The target is elongation factor P from a member of the Planctomycetota, a protein that helps ribosomes keep moving through difficult stretches of proline; the sequence shown may be only one domain of it.

Target sequence: MVSATEIKRGTVIKMDGELYLVVDYQHVTPGNWRGMVQAKLKSLKQGSVVQKRFRSTDKLEDVFLEHRTMEYLYKDGENYCFMDTENYEQILLPKEAVEDAIPYMTLNSQAKIAFYEGKAISVELPTSVVLKITETDPGKKGDTVVNVYKPAKLETGLVVKVPLFINSGERIKVDTRTGEFLGRE

The binder is a 69-residue minibinder built from three helices, with helices 2 and 3 facing the target.

Starting binder sequence: GRAERRRLRREQFEVLDEMQRRFGRRNPGVARFVREMRRRVARMGSAELLALVLPALRRIYRRVERRAQ

Predicted starting complex, target first:
């Protein structure tokens, strides 16, 4: 059991017999009211995301997760091969377990993978990663004043909006929760 | 093509053989990795997949080598 104030991105809670992954949360203290936690929860069975509000005093049933640091080796069709960095065990993870993280991972990068009862359920990334831009248009002076950002394709295939002064080949820092540009490396 | 796949596969086997020779006897994890990876490489039918895996395999080799030093 954990307090609602103790949940973090990556916590898995059990509600009504179903497992939910906390993908985002925010602490809210409106006026003189008791604190609240607003959470985005991903159903591990259905894959859908719902929002829930909890009182700070609510107790939630958490589950035990085993974490393994693993290295992303390659993609083969719909499966992604990872290697445990300590014992070199290779596992193939289905797209469903890793799809949210893969756009932020280069080959041979490491991540912590959460397992519930031997099954991989999520990949935990750092809050930001550095990725190289492979394609973006040059920022032209005299374009519309309204467009201060342009799309940039990164080495992983992820597309992010970047300021007009950013060029192809640059390495940029990206928020792994929002997919937003955070700055140059 | 078929010749490119054969070349890439051979290069991967060479890296795996060297990993086994240098580290496999004293590190059961490396020995297991080599055995499994040989099976997977043998079944890879795409030059594109083989080309992606080769640099990944070389990075793993360097990591194993650093740990042994």
């Amino acid at each position: 059991m954990v307090s609602a104030t103790e949940i973090k991105r990556g916590t898995v809670i059990k509600m009504d017999g179903e497992l939910y992954l906390v993908v985002d949360y925010q602490h809210v203290t409106p006026g003189n009211w008791r604190g609240m936690v607003q959470a985005k929860l991903k159903s591990l069975k259905q894959g859908s995301v719902v929002q829930k509000r909890f009182r700070s005093t609510d107790k939630l049933e958490d589950v035990f997760l085993e974490h393994r640091t693993m290295e992303y080796l390659y993609k083969d069709g719909e499966n992604y091969c990872f290697m445990d960095t300590e014992n070199y065990e290779q596992i193939l993870l289905p797209k469903e377990a890793v799809e949210d993280a893969i756009p932020y991972m280069t080959l041979n990068s490491q991540a912590k993978i959460a397992f519930y009862e031997g099954k991989a359920i999520s990949v935990e990334l750092p809050t930001s990663v550095v990725l190289k831009i492979t394609e973006t248009d040059p920022g032209k002076k005299g374009d519309t004043v309204v467009n201060v950002y342009k799309p940039a394709k990164l080495e992983t295939g992820l597309v992010v909006k970047v300021p007009l002064f950013i060029n192809s080949g640059e390495r940029i820092k990206v928020d792994t929760r929002t997919g937003e540009f955070l700055g140059r490396e | 093509g078929r010749a490119e796949r054969r070349r890439l596969r051979r290069e991967q086997f060479e890296v795996l053989d060297e990993m086994q020779r240098r580290f496999g006897r004293r590190n059961p994890g490396v020995a297991r990795f080599v055995r499994e990876m040989r099976r997977r490489v043998a079944r890879m039918g795409s030059a594109e997949l083989l080309a992606l895996v080769l640099p990944a395999l070389r990075r793993i080799y360097r990591r194993v080598e650093r740990r042994a030093q």

The site on the target is mostly a face of β-strands, carrying E71, L73, Y74, K75, D76, C81, M83, Y88, Q90, L92, N108 and Q110, with N87 and L107 in neighbouring loops. It mixes greasy and aromatic side chains (L73, Y74, M83, Y88, L92) with acids (E71, D76) and polar amides (N87, Q90, N108, Q110). Nothing here has been tested at the bench: the structures are computed, and each effect is called from how well a structure prediction model rates the interface.

The opening round combines three mutations in the binder: F33I, L49A and R59L. In helix 2, F33 lies against the target's M83 and Q90, and its backbone hydrogen-bonds to Q90. In helix 3, L49 covers Y74 and D76, while R59 rests on N108. The triple mutant ranks far lower, and the starting design remains the incumbent. The model no longer settles on a binding mode it trusts, so there are no new contacts to read. All three changes remove something, be it an aromatic ring, greasy bulk or a positive charge, and that shared loss may explain the drop, though the round cannot divide the blame.

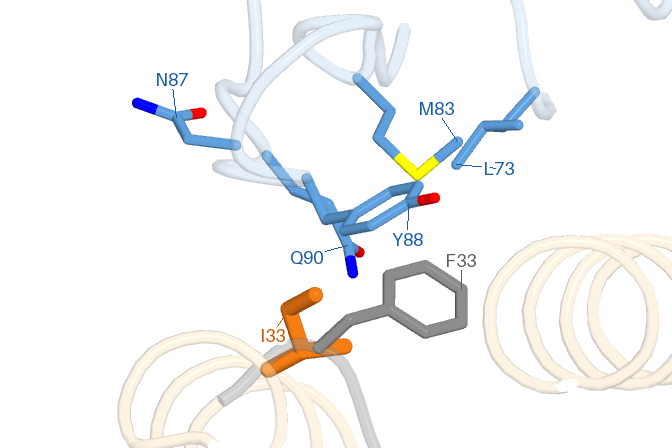
Close-up of F33I near the target's L73, M83, N87, Y88 and Q90, with the old side chain in gray, the new one in orange and the target's residues in blue. Only one of the repeated predictions is pictured each time, with dashes for its possible hydrogen bonds; the discussion ignores those that don't recur across predictions.

The next round changes helix 3 alone, with L52D, V64A and R67H. L52 only grazes the target's L107, V64 sits against Y88, and R67 hydrogen-bonds to Y88 and to the backbone of T85. This version ranks higher and becomes the incumbent. D52 makes no lasting contact and A64 keeps only a light touch on Y88, but H67 both hydrogen-bonds to Y88 and stacks its bulk against it. Nearby, I60 and R63 now reach Y88 as well. A plausible reading is that histidine, being both polar and aromatic, suits a tyrosine; the benefit still belongs to the trio, not to H67 alone.

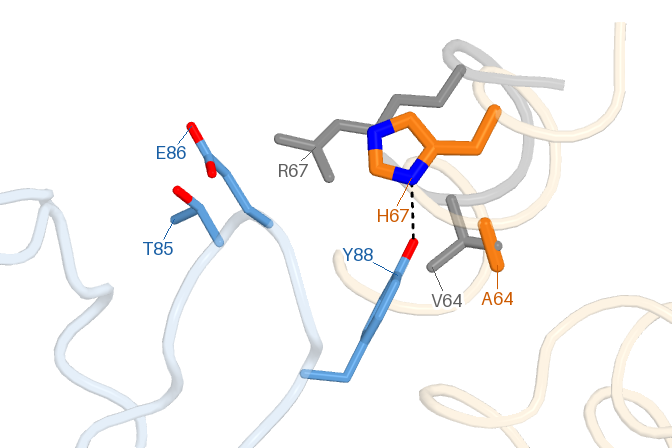
Close-up of R67H and V64A beside the target's T85, E86 and Y88.

Now R59Q, I60A and R63Q are made together, again in helix 3. In the incumbent, R59 and R63 both form salt bridges with the target's E71; R59 also contacts N108, and R63 contacts T85 and Y88. Between them, I60 fills in against L73, M83 and Y88. The mutant ranks lower, and the incumbent stays. Q59 still leans on E71 and Q63 finds hydrogen bonds around T85 and Y88, but neither can form a salt bridge, while A60 reaches only M83. Lost charge pairing and lost greasy contact are both likely contributors, and a few small gains elsewhere do not make up for them.

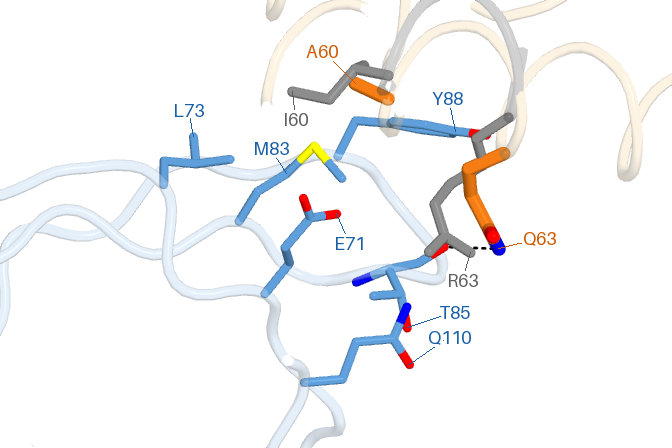
Close-up of R63Q and I60A with the target's E71, L73, M83, T85, Y88 and Q110.

One mutation in each facing helix comes next: R40Y in helix 2 and H67I in helix 3. R40 hydrogen-bonds to the target's Q90 and lies along Q90 and L92; H67 is the residue engaging Y88. The pair ranks far lower, so the incumbent holds its place. The model gives no interface it is sure of. Tyrosine lacks arginine's charge and isoleucine cannot hydrogen-bond through its side chain, so lost polar contacts are a reasonable suspect at both positions.

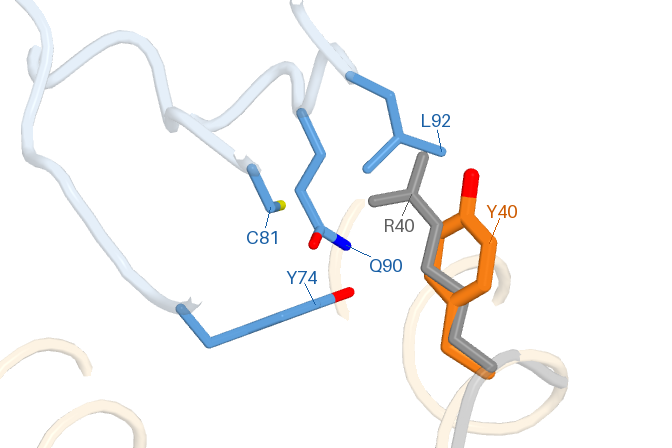
Close-up of R40Y with the target's Y74, C81, Q90 and L92.

F33L is then paired with R63Y. F33 is sitting on the target's M83 and Q90, and R63 holds its salt bridge to E71 while touching T85 and Y88. This double mutant ranks far lower and is dropped. Here the contacts can be followed: L33 still covers M83 and Q90 and even adds Y88, and Y63 stays beside T85 and Y88. What disappears is the salt bridge to E71, along with H67's contacts to Y88 and R40's packing against Q90. Because tyrosine is uncharged, it cannot replace arginine opposite an acid, which probably accounts for part of the fall.

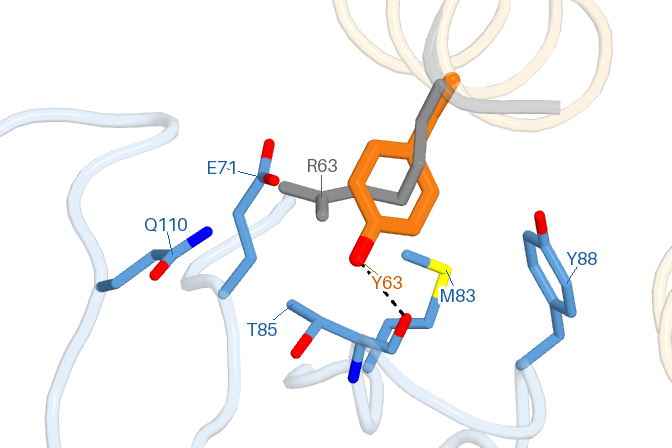
Close-up of R63Y with the target's E71, M83, T85, Y88 and Q110.

Helix 2 takes both mutations in the following round, F33Y and R40M. The residues replaced are the ring over the target's M83 and Q90 and the arginine that hydrogen-bonds to Q90 and lies on L92. The result ranks far lower, leaving the incumbent unchanged. The predicted complex is too uncertain to interpret. F33Y keeps the ring but adds a hydroxyl in a partly greasy spot, while R40M keeps length but gives up charge; either could matter, and the round does not separate them.

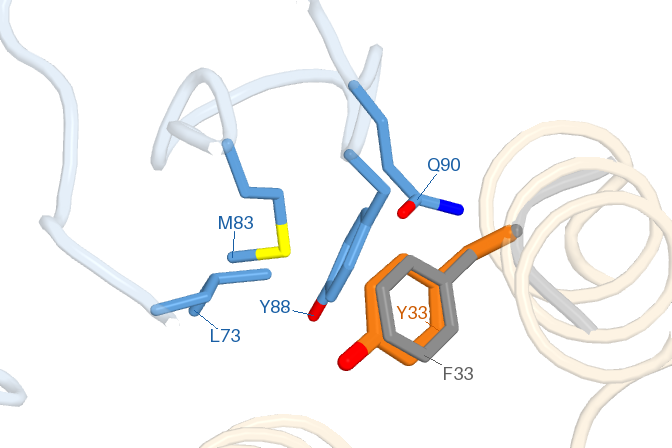
Close-up of F33Y, laid onto the earlier design's pose, with the target's L73, M83, Y88 and Q90.

Helix 3 is altered at two points by A56L and R63P. A56 is a small residue skimming the target's L73 and N108, and R63 is the partner of E71. The mutant ranks far lower and is not carried forward. Again no trustworthy interface emerges. Proline tends to break or bend a helix, and here it also removes a charge, so R63P is an obvious suspect; the extra bulk of L56 may add to the trouble.

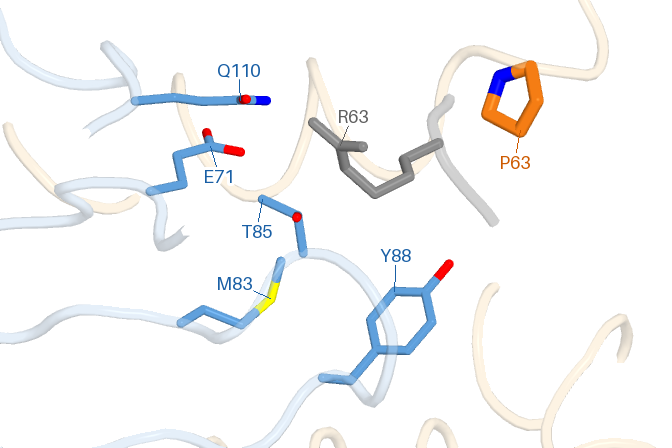
Close-up of R63P, laid onto the earlier design's pose, with the target's E71, M83, T85, Y88 and Q110.

Three mutations follow: F33D and E36D in helix 2, and R59K in helix 3. F33 covers the target's M83 and Q90, E36 just brushes Q90, and R59 pairs with E71 while resting on N108. The triple mutant ranks lower, so the incumbent stays. The binder is now placed differently on the target, and none of the three new side chains keeps a lasting contact. A charged aspartate is a poor replacement for a ring beside methionine, which may help explain the shift. K59 retains the positive charge, yet in this altered pose it has no partner.

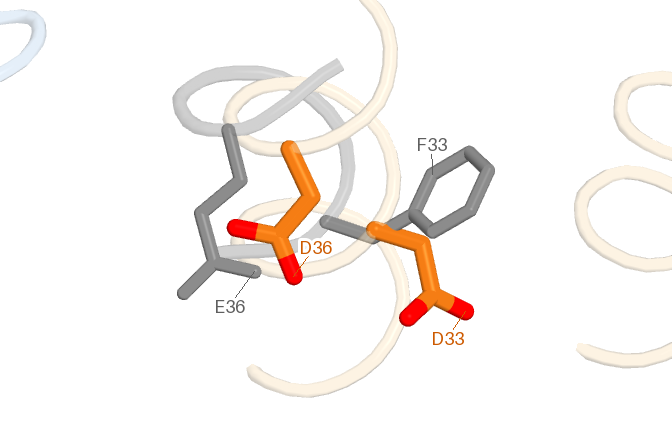
Close-up of F33D and E36D, with the old binder laid onto the new pose and no target residue close enough to be drawn.

Attention moves to P28A, at a helix 2 position without target contact, and M44F, in the loop before helix 3. M44 sits against the target's Y74. The double mutant ranks higher and is the new incumbent. A28 remains clear of the target, and F44 holds the same place against Y74. An aromatic ring facing another aromatic ring is a sensible swap for methionine, but P28A could also contribute by suiting the helix better.

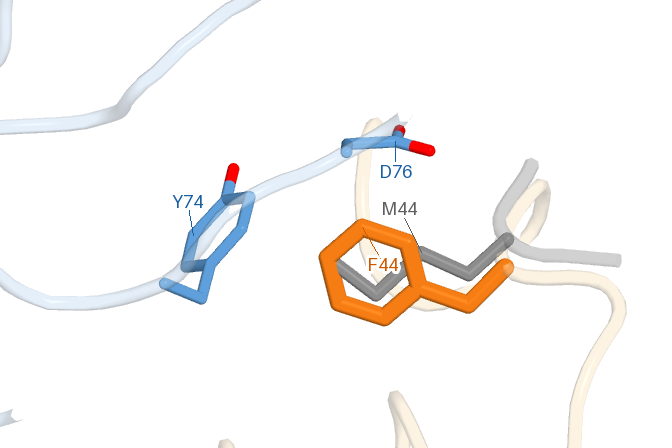
Close-up of M44F with the target's Y74 and D76.

R40D and A64P are tried next. By now R40 hydrogen-bonds to both Y74 and Q90 of the target and packs along L92, while the backbone of A64 hydrogen-bonds to Y88. This pair ranks far lower, and the incumbent survives. The model cannot place the binder with any assurance. R40D reverses the charge at a site that also contains D76, and proline has no backbone hydrogen to donate and fits badly within a helix, so both mutations are plausible causes.

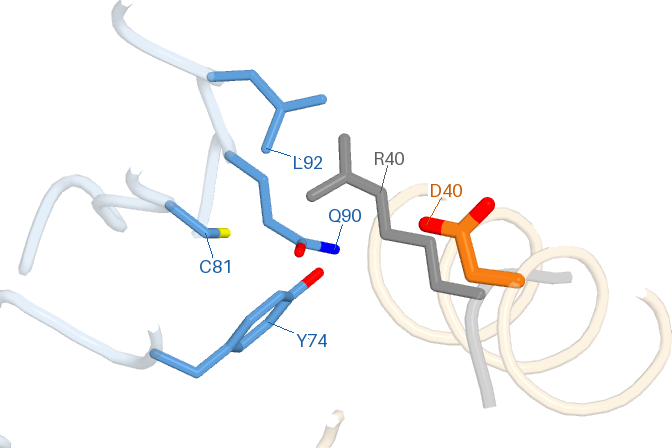
Close-up of R40D, laid onto the earlier design's pose, with the target's Y74, C81, Q90 and L92.

In F33Q and F44H, two phenylalanines are exchanged for more polar residues. F33 covers the target's M83 and Q90; F44 covers Y74. The mutant ranks far lower and is set aside, with no dependable pose to examine. Glutamine is polar and has no ring, a likely handicap beside M83. Histidine is still aromatic, so its share of the loss is harder to judge.

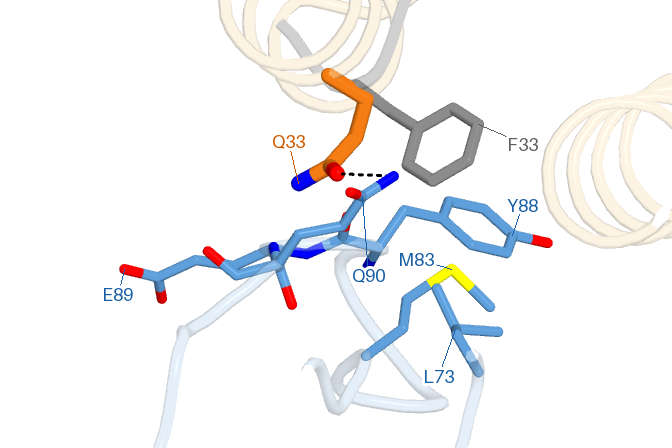
Close-up of F33Q with the target's L73, M83, Y88, E89 and Q90.

The mutations Q12S, A47D and P55D all fall at positions without lasting target contact, the first in helix 1 and the others in helix 3. This version ranks higher and takes over as the incumbent. The new residues do not touch the target either. In fact, the model shows R40 leaving L92 and R59 losing polar contacts with E71 and N108. The contacts therefore do not explain the gain, and it is best left unexplained.

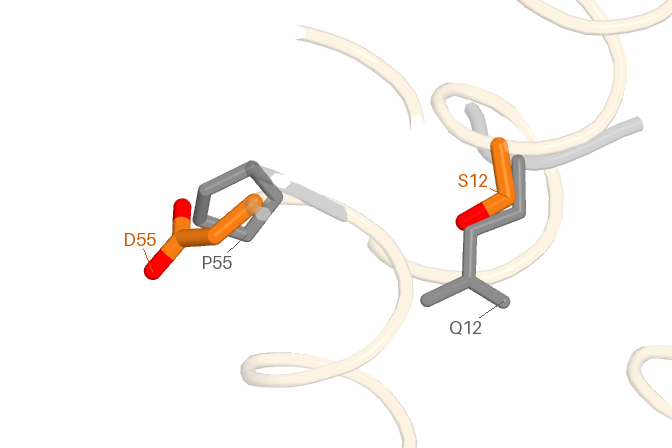
Close-up of Q12S and P55D, with no target residue close enough to be drawn.

F33M, E36D and F44R come as a set. F33 now spans the target's L73, M83, Y88 and Q90, E36 grazes Q90, and F44 lies on Y74. The set ranks about the same, and the incumbent is kept. M33 touches only Y88, and neither D36 nor R44 makes a lasting contact. R40 gives up its hydrogen bonds to Y74 and Q90, but it and R43 form salt bridges with D76, and R59 pairs with E71. New charge pairing may be offsetting the lost aromatic cover.

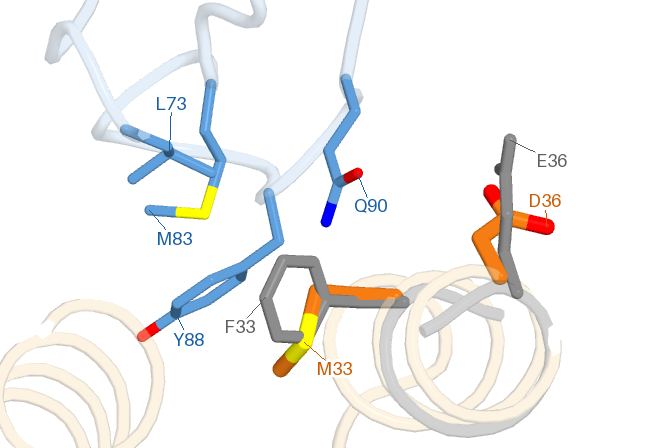
Close-up of F33M and E36D with the target's L73, M83, Y88 and Q90.

N27Y, in the loop before helix 2, is joined by A56V in helix 3. N27 barely meets the target's Y88, and A56 sits on L73. The double mutant ranks far lower, and the incumbent remains. Y27 makes no steady contact, whereas V56 gains some, touching L73, L107 and N108. Meanwhile I60 loses L73 and Y88. The larger valine may be crowding a close-fitting spot at its neighbour's expense, though N27Y could be involved too.

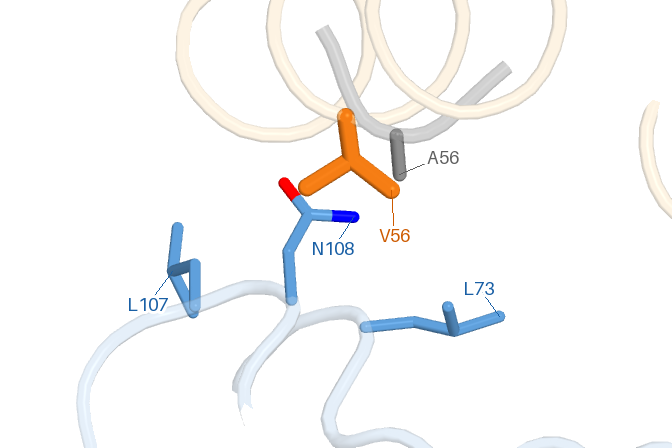
Close-up of A56V with the target's L73, L107 and N108.

R26K, in helix 1, and R35A, in helix 2, both replace arginines that do not contact the target. The pair ranks about the same, so the incumbent stays. K26 and A35 are equally remote from the site, and the only shifts are small: R40 packs on L92 and F44 reaches D76. Little change is what one would expect from positions outside the interface.

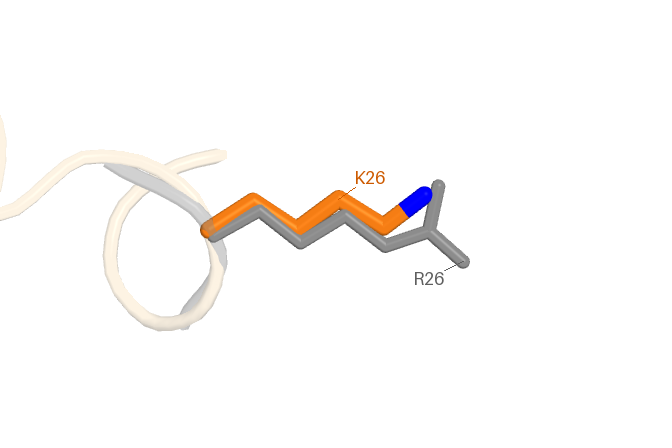
Close-up of R26K, with no target residue close enough to be drawn.

The overall best is thus the design carrying Q12S, A47D and P55D on top of the earlier accepted mutations, and it ranks far higher than the starting binder.

Final binder sequence: GRAERRRLRRESFEVLDEMQRRFGRRNAGVARFVREMRRRVARFGSDELLADVLDALRRIYRRAERHAQ

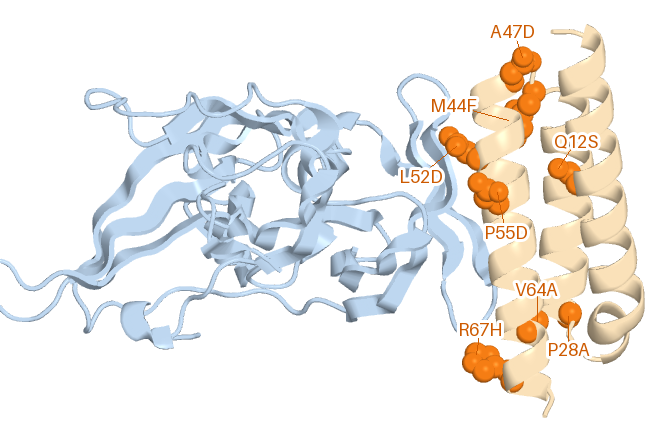
The whole final complex, with the target in pale blue, the binder in pale orange and the side chains that differ from the start as orange spheres.

What the predictions favor is a greasy, partly aromatic core framed by positive charge. At position 33, phenylalanine over L73, M83, Y88 and Q90 is the safest choice: isoleucine, leucine, tyrosine, aspartate and glutamine all appear in lower-ranked combinations, and only methionine breaks even, alongside other changes. I60 should stay greasy and large enough to reach L73, M83 and Y88, and L49 should keep its cover on Y74 and D76. Phenylalanine at 44 suits Y74, though arginine there appears in a set that breaks even. V30, M37 and V53 also line this core, but no round tests them.

Around it, arginine looks best at 40, near Y74 and Q90, and at 63, opposite E71. Arginine is also favored at 59, beside N108, where even lysine appears in a lower-ranked set. Position 56 seems to want a small alanine, and histidine at 67 looks better than isoleucine. The things to avoid are proline within helix 3 at 63 or 64, acids at 33 or 40, and added bulk at 56. Since every round changes several residues at once, these are leanings rather than proven single effects, and the gain from changes away from the interface is a reminder that visible contacts do not tell the whole story.